# Designing a nanobody against a Mesotoga DUF2188 protein

The target is a DUF2188 domain-containing protein from an unclassified Mesotoga.

Target sequence: MDHHEELRKIPSISEEIIENIYHVRPHEGSWIVDHESEERIIHRFDEKDDTITAASELAGSSPEGKLVIHDSKGNVDRDETVRIR

Starting nanobody (numbered sequentially, not by an antibody scheme): DVQLVESGGGLVQAGGSLGLSCAASGTIPPDGWMGWYRQAPGKQREMVATSSSGGRERYADSAKGRFTISRDNAKNTVYLQMNSLKPEDTAVYYCNYLDPGESGEIDLYWGQGTQVTVSS

The predicted pose of the binder on its target:
Amino acid sequence: MDHHEELRKIPSISEEIIENIYHVRPHEGSWIVDHESEERIIHRFDEKDDTITAASELAGSSPEGKLVIHDSKGNVDRDETVRIR
Amino acid sequence: DVQLVESGGGLVQAGGSLGLSCAASGTIPPDGWMGWYRQAPGKQREMVATSSSGGRERYADSAKGRFTISRDNAKNTVYLQMNSLKPEDTAVYYCNYLDPGESGEIDLYWGQGTQVTVSS
């Protein structure tokens, strides 16, 4: 079996084009989650690990969700792709 | 791969209690995050309680004082004790596991859910 299936990419294209990129960054002595294209704080936590967890749940709401994780100085430390298994 | 299996859901009268458990059937490093979420009909899935590898627990405001998360790392199992249940707690409860990645990837696993129904 089988047919190599070519996936039909029609009505869901607009949703797949929308990037779900969230940042985890230091802010005023805490850590925040904000969205790449919006200027609002979605979550704030005292601990970086808790902030990564919240951001991961948000990014995992789509199959291409991503995190940009910053260090304590505010510089980009690493990028993560959140994959739902 | 990891598989998560929730159990303990059911029908209970308002004011009652239920204990949920979520067992992972695979290799889970002890430093992952586990949590409980719920989704009521017509609503988005929301966090109920989470437990980090360091033992930090977080609760939604709606759960504080009534629900308790606990974790048995030796059994790769997370529990949710729910007391003083209200009809608005009616939902499908899911556990998840978030593997903290170091290689550009974070893996997020969800269970199939267990129904909790609280009657008045």

All structures here are computed, and every binding outcome is inferred from them rather than measured.

## 1. E105Y

Does the E105Y variant gain or lose predicted affinity compared with the starting design?

It gains affinity in the prediction and becomes the current lead. The binder's Glu105, in the CDR3 loop, lies along a target strand and forms a salt bridge with Arg83 there. Tyrosine gives up that bridge but keeps the backbone hydrogen bond to target Glu80, and packs against Thr81 as well as Arg83. The binder's Leu98 also picks up target Thr53. A broad ring seems to suit this surface better than a negative charge.

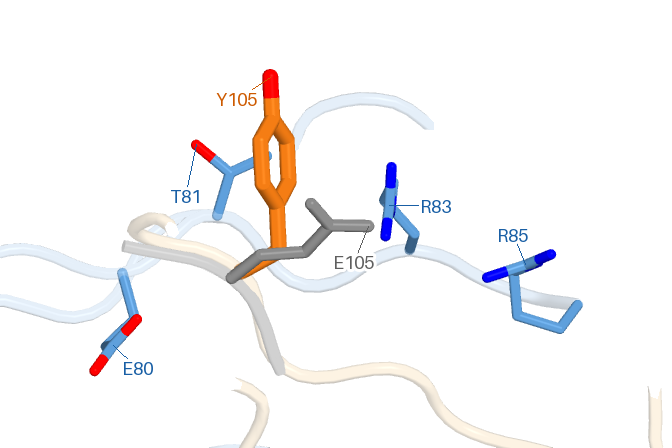
E105Y beside target Glu80, Thr81, Arg83 and Arg85, with the old side chain in gray, the new one in orange and target residues in blue. Only one of the repeated predictions is pictured each time, with dashes for its possible hydrogen bonds; only those that persist from model to model count as bonds in the text.

## 2. G104R and L108D

What impact do G104R and L108D have on predicted binding strength?

It decreases sharply, and the variant cannot be placed reliably on the target. In the current lead, both CDR3 residues pair with the target backbone: Gly104 with Thr81, and Leu108 with Arg83 and Arg85. Leu108 also packs against target Ile84. Replacing a flexible glycine with a long side chain, or a hydrophobic leucine with an acid, could each disturb this pairing.

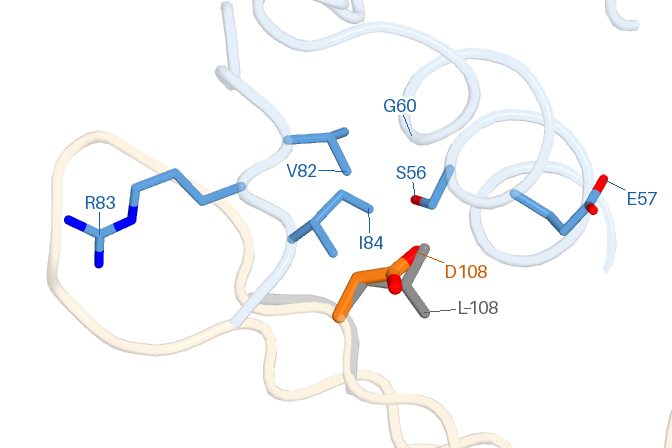
L108D near target Glu57, Val82, Arg83 and Ile84, with the variant overlaid on the earlier design's pose.

## 3. G104T

How would binding shift if the binder took on G104T?

It would likely weaken a great deal. Gly104's backbone hydrogen bond to target Thr81 disappears, and threonine only grazes Glu80 and Thr81. Glycine can adopt backbone angles that a branched residue resists, and CDR3 may need that freedom to line up with the target strand.

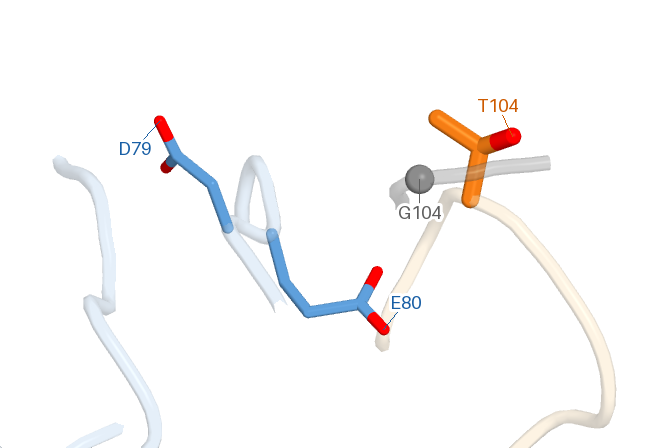
G104T beside target Asp79 and Glu80.

## 4. R56N

Is the R56N variant's predicted binding stronger or weaker?

Weaker. The binder's Arg56, in CDR2, rests against target Glu47 and Asp50 and forms a salt bridge with the latter. Asparagine, shorter and neutral, makes no lasting contact, which probably explains the loss. Elsewhere, the binder's Leu108 gains target Glu57, while its Leu98 loses target Ser56.

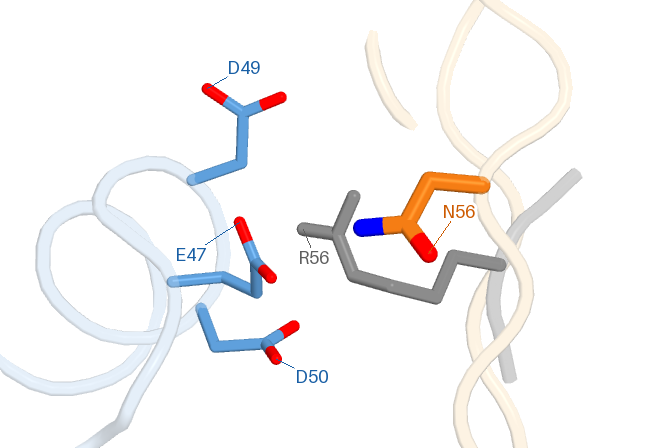
R56N near target Glu47, Asp49 and Asp50.

## 5. L108E

Does the L108E variant gain or lose affinity compared with the current lead?

It is predicted to lose much of its affinity, and no dependable bound arrangement emerges. This time the CDR3 leucine changes alone, so an acid here is enough to do the damage. Glutamate is probably a poor partner for the target's hydrophobic Ile84, and the nearby target Glu57 may repel it.

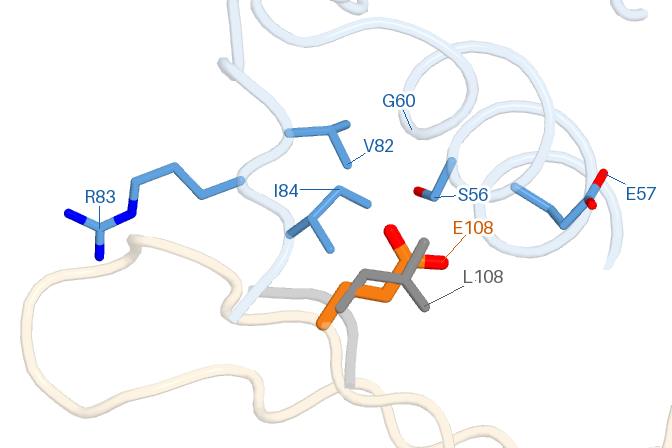
L108E near target Ser56, Glu57 and Ile84, with the variant overlaid on the earlier design's pose.

## 6. D107S

How does D107S affect the computed binding strength?

It falls steeply, leaving the binder's placement uncertain. In the current lead, Asp107 of CDR3 forms salt bridges with two target arginines, Arg83 and Arg85. Serine can form hydrogen bonds but has no charge to offer either one, so these bridges look like an important anchor.

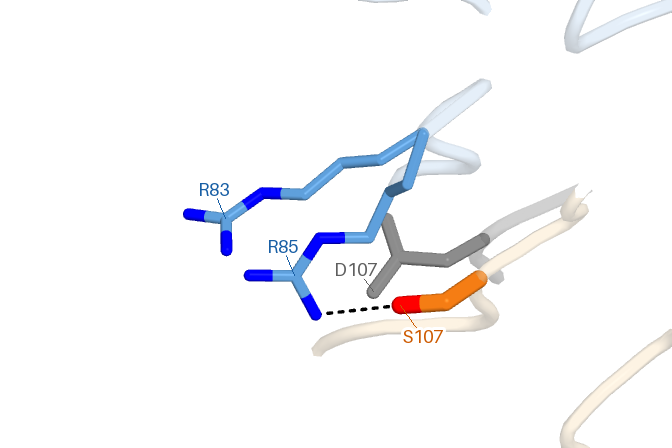
D107S beside target Arg83 and Arg85.

## 7. R56L and Y109L

How would binding shift with R56L and Y109L together?

It would likely weaken. Leucine at binder position 56 loses arginine's contacts with target Glu47 and Asp50, and the binder's Arg58 slips off target Phe45. In CDR3, Leu109 still packs against target Arg85, as the tyrosine does. The lost CDR2 contacts are the more visible cause, though a cost from Y109L cannot be excluded.

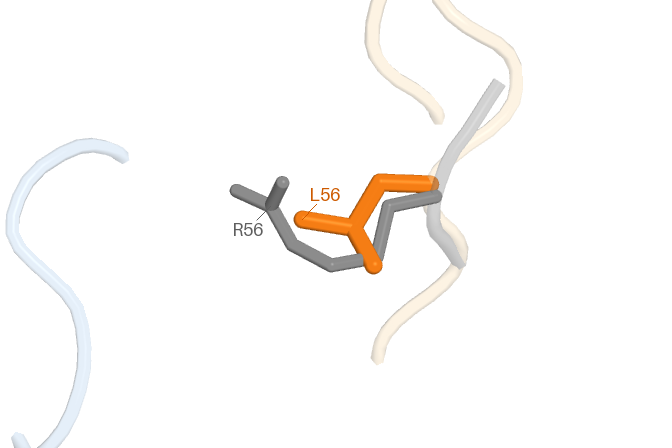
R56L, with the old binder overlaid on the new pose and no target residue near enough to draw.

## 8. R56E

Which word fits the R56E variant's modelled binding, stronger or weaker?

Weaker. The substitution reverses the charge facing target Glu47 and Asp50, and the glutamate holds neither. The binder's Leu98 again loses target Ser56. Polar, hydrophobic and acidic replacements all fall short here, which suggests that the shared problem is the loss of arginine's reach and positive charge.

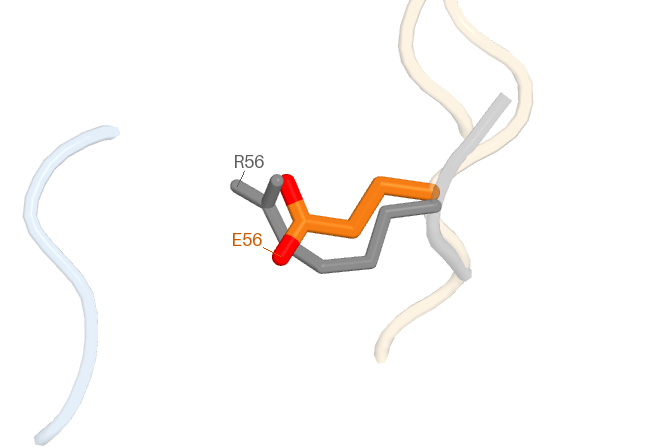
R56E, with the old binder overlaid on the new pose and no target residue within drawing range.

## 9. Y105F

Does the Y105F variant gain or lose affinity for the target?

Neither: predicted affinity is about the same, and the current lead keeps Tyr105. Phenylalanine preserves the backbone hydrogen bond to target Glu80 and the packing against Thr81 and Arg83. The two side chains differ only by a hydroxyl, so the ring appears to do the useful work.

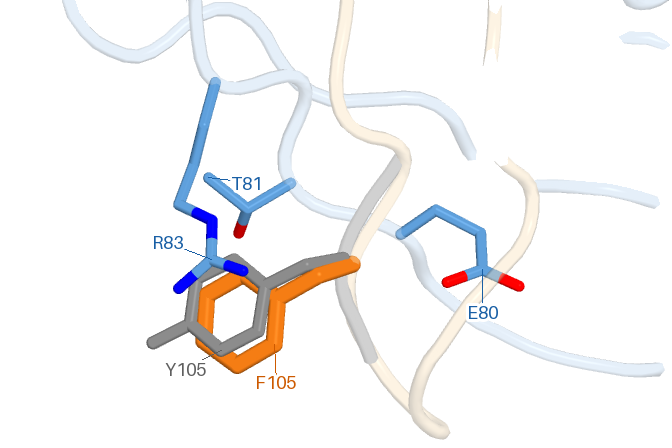
Y105F beside target Glu80, Thr81 and Arg83.

## 10. R58S and I106Y

What do R58S and I106Y do to predicted binding strength?

It increases, and this variant becomes the current lead. In CDR3, the side chain of Ile106 packs only against target Glu80. Tyrosine keeps that contact and the backbone bonds to Thr81 and Arg83, reaches the target's hydrophobic Ile52, Leu67 and Ile69, and hydrogen-bonds to Arg78.

In CDR2, Arg58 packs against target Phe45 and Asp50 and forms a salt bridge with Asp50, whereas serine makes just a hydrogen bond to that aspartate. The binder also gains packing from Trp33 to target Thr53 and a salt bridge from framework Arg45 to target Glu57. Filling the hydrophobic patch is an appealing explanation, but neither substitution is tested alone.

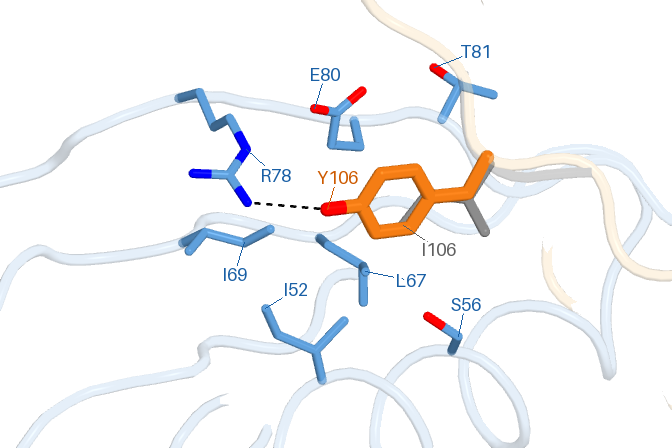
I106Y among target Ile52, Leu67, Ile69, Arg78 and Glu80.

## 11. P100F and G101S

How would binding shift if the binder took on P100F and G101S?

It would probably strengthen, so both substitutions join the current lead. Neither CDR3 position holds a consistent contact with the target, before or after. The differences lie elsewhere: the binder's Met47 packs against target Phe45, its Thr50 hydrogen-bonds to target Asp50, and its Ser52 to target Asp49. Meanwhile, binder Trp33 loses target Thr53, and binder Arg56 loses its packing with Glu47 and its bridge to Asp50.

Replacing proline and glycine may reshape the loop and reseat the binder, but the contacts do not establish the cause.

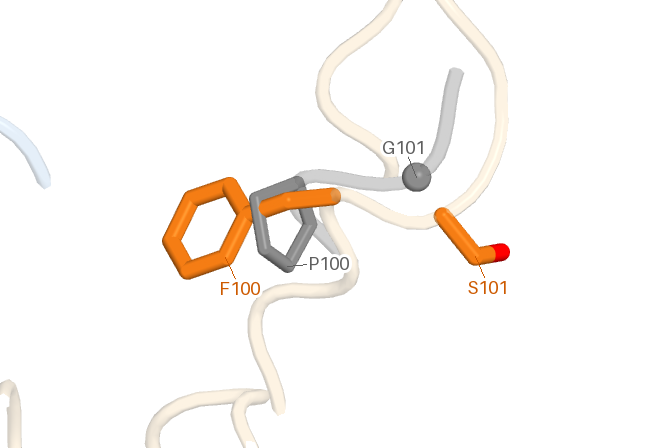
P100F and G101S, with no target residue close enough to draw.

## 12. S53D and Y109L

With S53D and Y109L, is predicted binding stronger or weaker?

Much weaker, with no trustworthy placement on the target. The binder's Ser53, in CDR2, hydrogen-bonds to target Asp49 through both backbone and side chain, and an aspartate would set two negative charges together. Y109L removes the ring resting on target Arg85. Leucine keeps that contact in variant 7, which makes S53D the likelier cause without proving it.

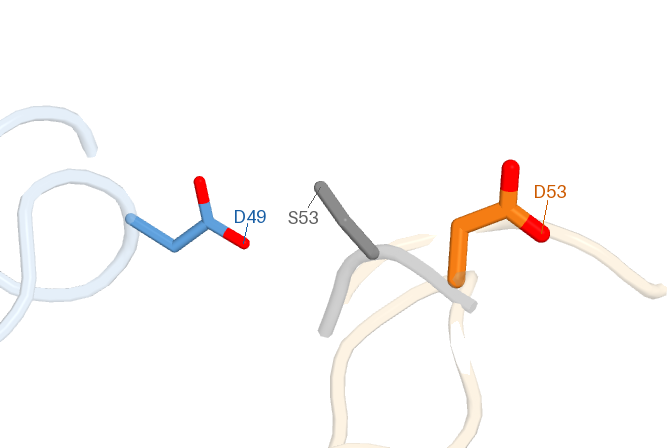
S53D beside target Asp49, with the variant overlaid on the earlier design's pose.

## 13. Y105T and L108M

Does the variant with Y105T and L108M gain or lose affinity against the current lead?

It loses affinity in the prediction. Thr105 keeps the backbone bond to target Glu80 and the packing with Arg83, but no longer covers Thr81. Met108 retains leucine's backbone pairing and its contacts with target Glu57 and Ile84, and adds Thr53 and Ser56 on the target helix. However, the binder's Met47 loses target Phe45, and its Leu98 loses target Thr53. The missing ring may be responsible, or methionine may displace its neighbors. Either way, extra contacts at one position do not guarantee a better design.

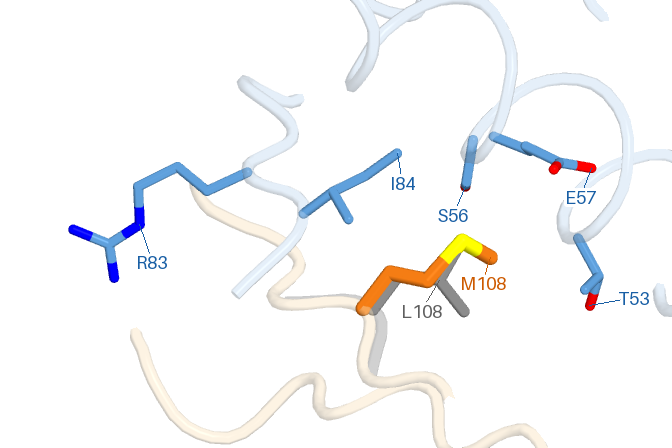
L108M among target Thr53, Ser56, Glu57, Arg83 and Ile84.

## 14. S53A and Y105W

What impact do S53A and Y105W have on modelled binding strength?

It decreases greatly. Alanine lacks serine's hydroxyl, and binder position 53 loses both hydrogen bonds to target Asp49. Trp105 keeps the same contacts as tyrosine, with target Glu80, Thr81 and Arg83. The visible damage is therefore in CDR2, although the larger ring could carry a cost that the contacts do not reveal.

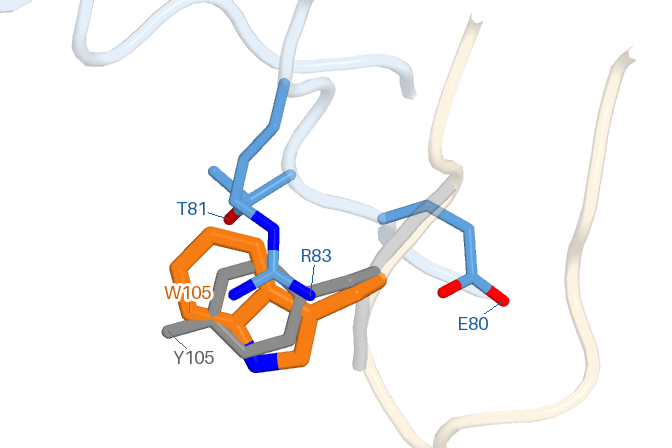
Y105W beside target Glu80, Thr81 and Arg83.

## 15. Y105N and L108S

How would binding shift with Y105N and L108S?

It would likely weaken severely, and the variant finds no reliable position on the target. Two sizeable CDR3 side chains become small and polar: the ring covering target Thr81 and Arg83, and the leucine lying against Glu57 and Ile84. The loop plausibly needs this packing to support its backbone pairing, though the share of each substitution is unknown.

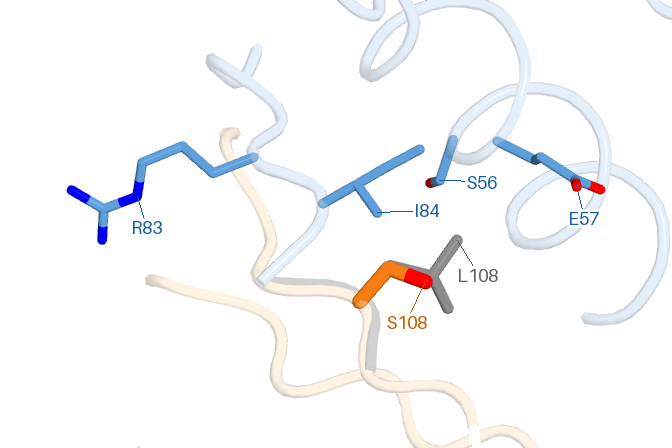
L108S near target Ser56, Glu57, Arg83 and Ile84, with the variant overlaid on the earlier design's pose.

## 16. L108W and Y109Q

Do L108W and Y109Q make the expected binding stronger or weaker?

Far weaker, and the predicted arrangement is too uncertain to read contacts from. Tryptophan keeps binder position 108 hydrophobic but may be too bulky for leucine's place between target Glu57 and Ile84. Glutamine at 109 removes the ring that lies against target Arg85. Either change could contribute.

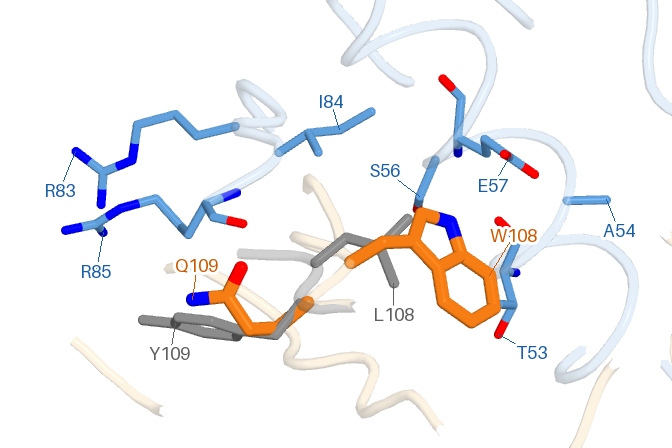
L108W and Y109Q near target Glu57, Ile84 and Arg85, with the variant overlaid on the earlier design's pose.

## 17. G104Y and D107E

Does the variant carrying G104Y and D107E gain or lose affinity?

It is predicted to lose heavily, with no well-defined complex. Tyrosine replaces the glycine that pairs with target Thr81, and every variant lacking that glycine fares badly. Glu107 keeps aspartate's charge, but its extra carbon could misalign the bridges to target Arg83 and Arg85. Because it accompanies the glycine change, its own effect remains open.

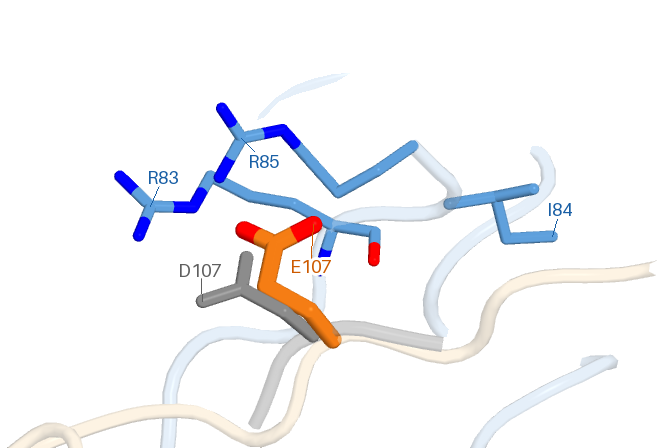
D107E near target Arg83, Ile84 and Arg85, with the variant overlaid on the earlier design's pose.

## 18. S52R and S58Y

How do S52R and S58Y affect predicted binding strength?

It decreases. In CDR2, Arg52 trades serine's hydrogen bond to target Asp49 for a salt bridge with Asp50, while still touching Asp49. Tyr58 packs against target Phe45 and Asp50 but loses serine's hydrogen bond to Asp50. The binder's Tyr37 gains target Glu57, and its Met47 gains target Thr53 and Ala54. Yet the binder's Thr50 and Ser53 also lose their hydrogen bonds to the two aspartates. The larger side chains seem to break up a close polar network worth more than the new contacts.

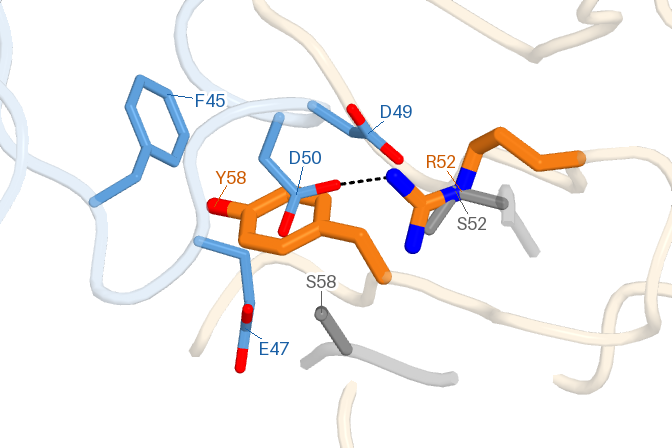
S52R and S58Y near target Phe45, Glu47, Asp49 and Asp50.

## The best design

Variant 11 is the best overall, carrying R58S, P100F, G101S, E105Y and I106Y. It is predicted to bind far better than the starting nanobody, and its interface is modelled with confidence.

Final sequence: DVQLVESGGGLVQAGGSLGLSCAASGTIPPDGWMGWYRQAPGKQREMVATSSSGGRESYADSAKGRFTISRDNAKNTVYLQMNSLKPEDTAVYYCNYLDFSESGYYDLYWGQGTQVTVSS

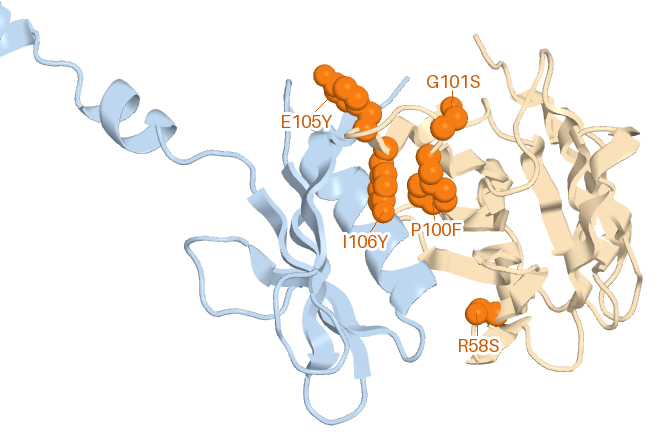
The whole final complex, with the target in pale blue, the binder in pale orange and side chains that differ from the start as orange spheres.

## What this target wants from a binder

The predictions favor a CDR3 whose residues 104 to 108 run alongside target Glu80 to Arg85, held by backbone hydrogen bonds. They favor glycine at binder position 104, tyrosine or phenylalanine at 105, aspartate at 107 for the target's two arginines, and leucine at 108 against target Glu57 and Ile84. The best design also has Tyr106 reaching target Ile52, Leu67 and Ile69, and Phe100 and Ser101 away from the contact surface, though each arrives as part of a pair.

Facing the target's acidic Asp49 and Asp50, the predictions favor small hydroxyl-bearing side chains: the binder's Thr50, Ser52, Ser53 and Ser58. Arginine is preferred at binder position 56, and in the final model it forms salt bridges with target Glu47 and Asp49.

The clearest things to avoid, by these predictions, are replacing Gly104, removing the charge at 107, putting an acid at 108 and giving up Arg56. Paired substitutions also caution against losing the ring at 105, making 108 much smaller or larger, and stripping or crowding the CDR2 serines.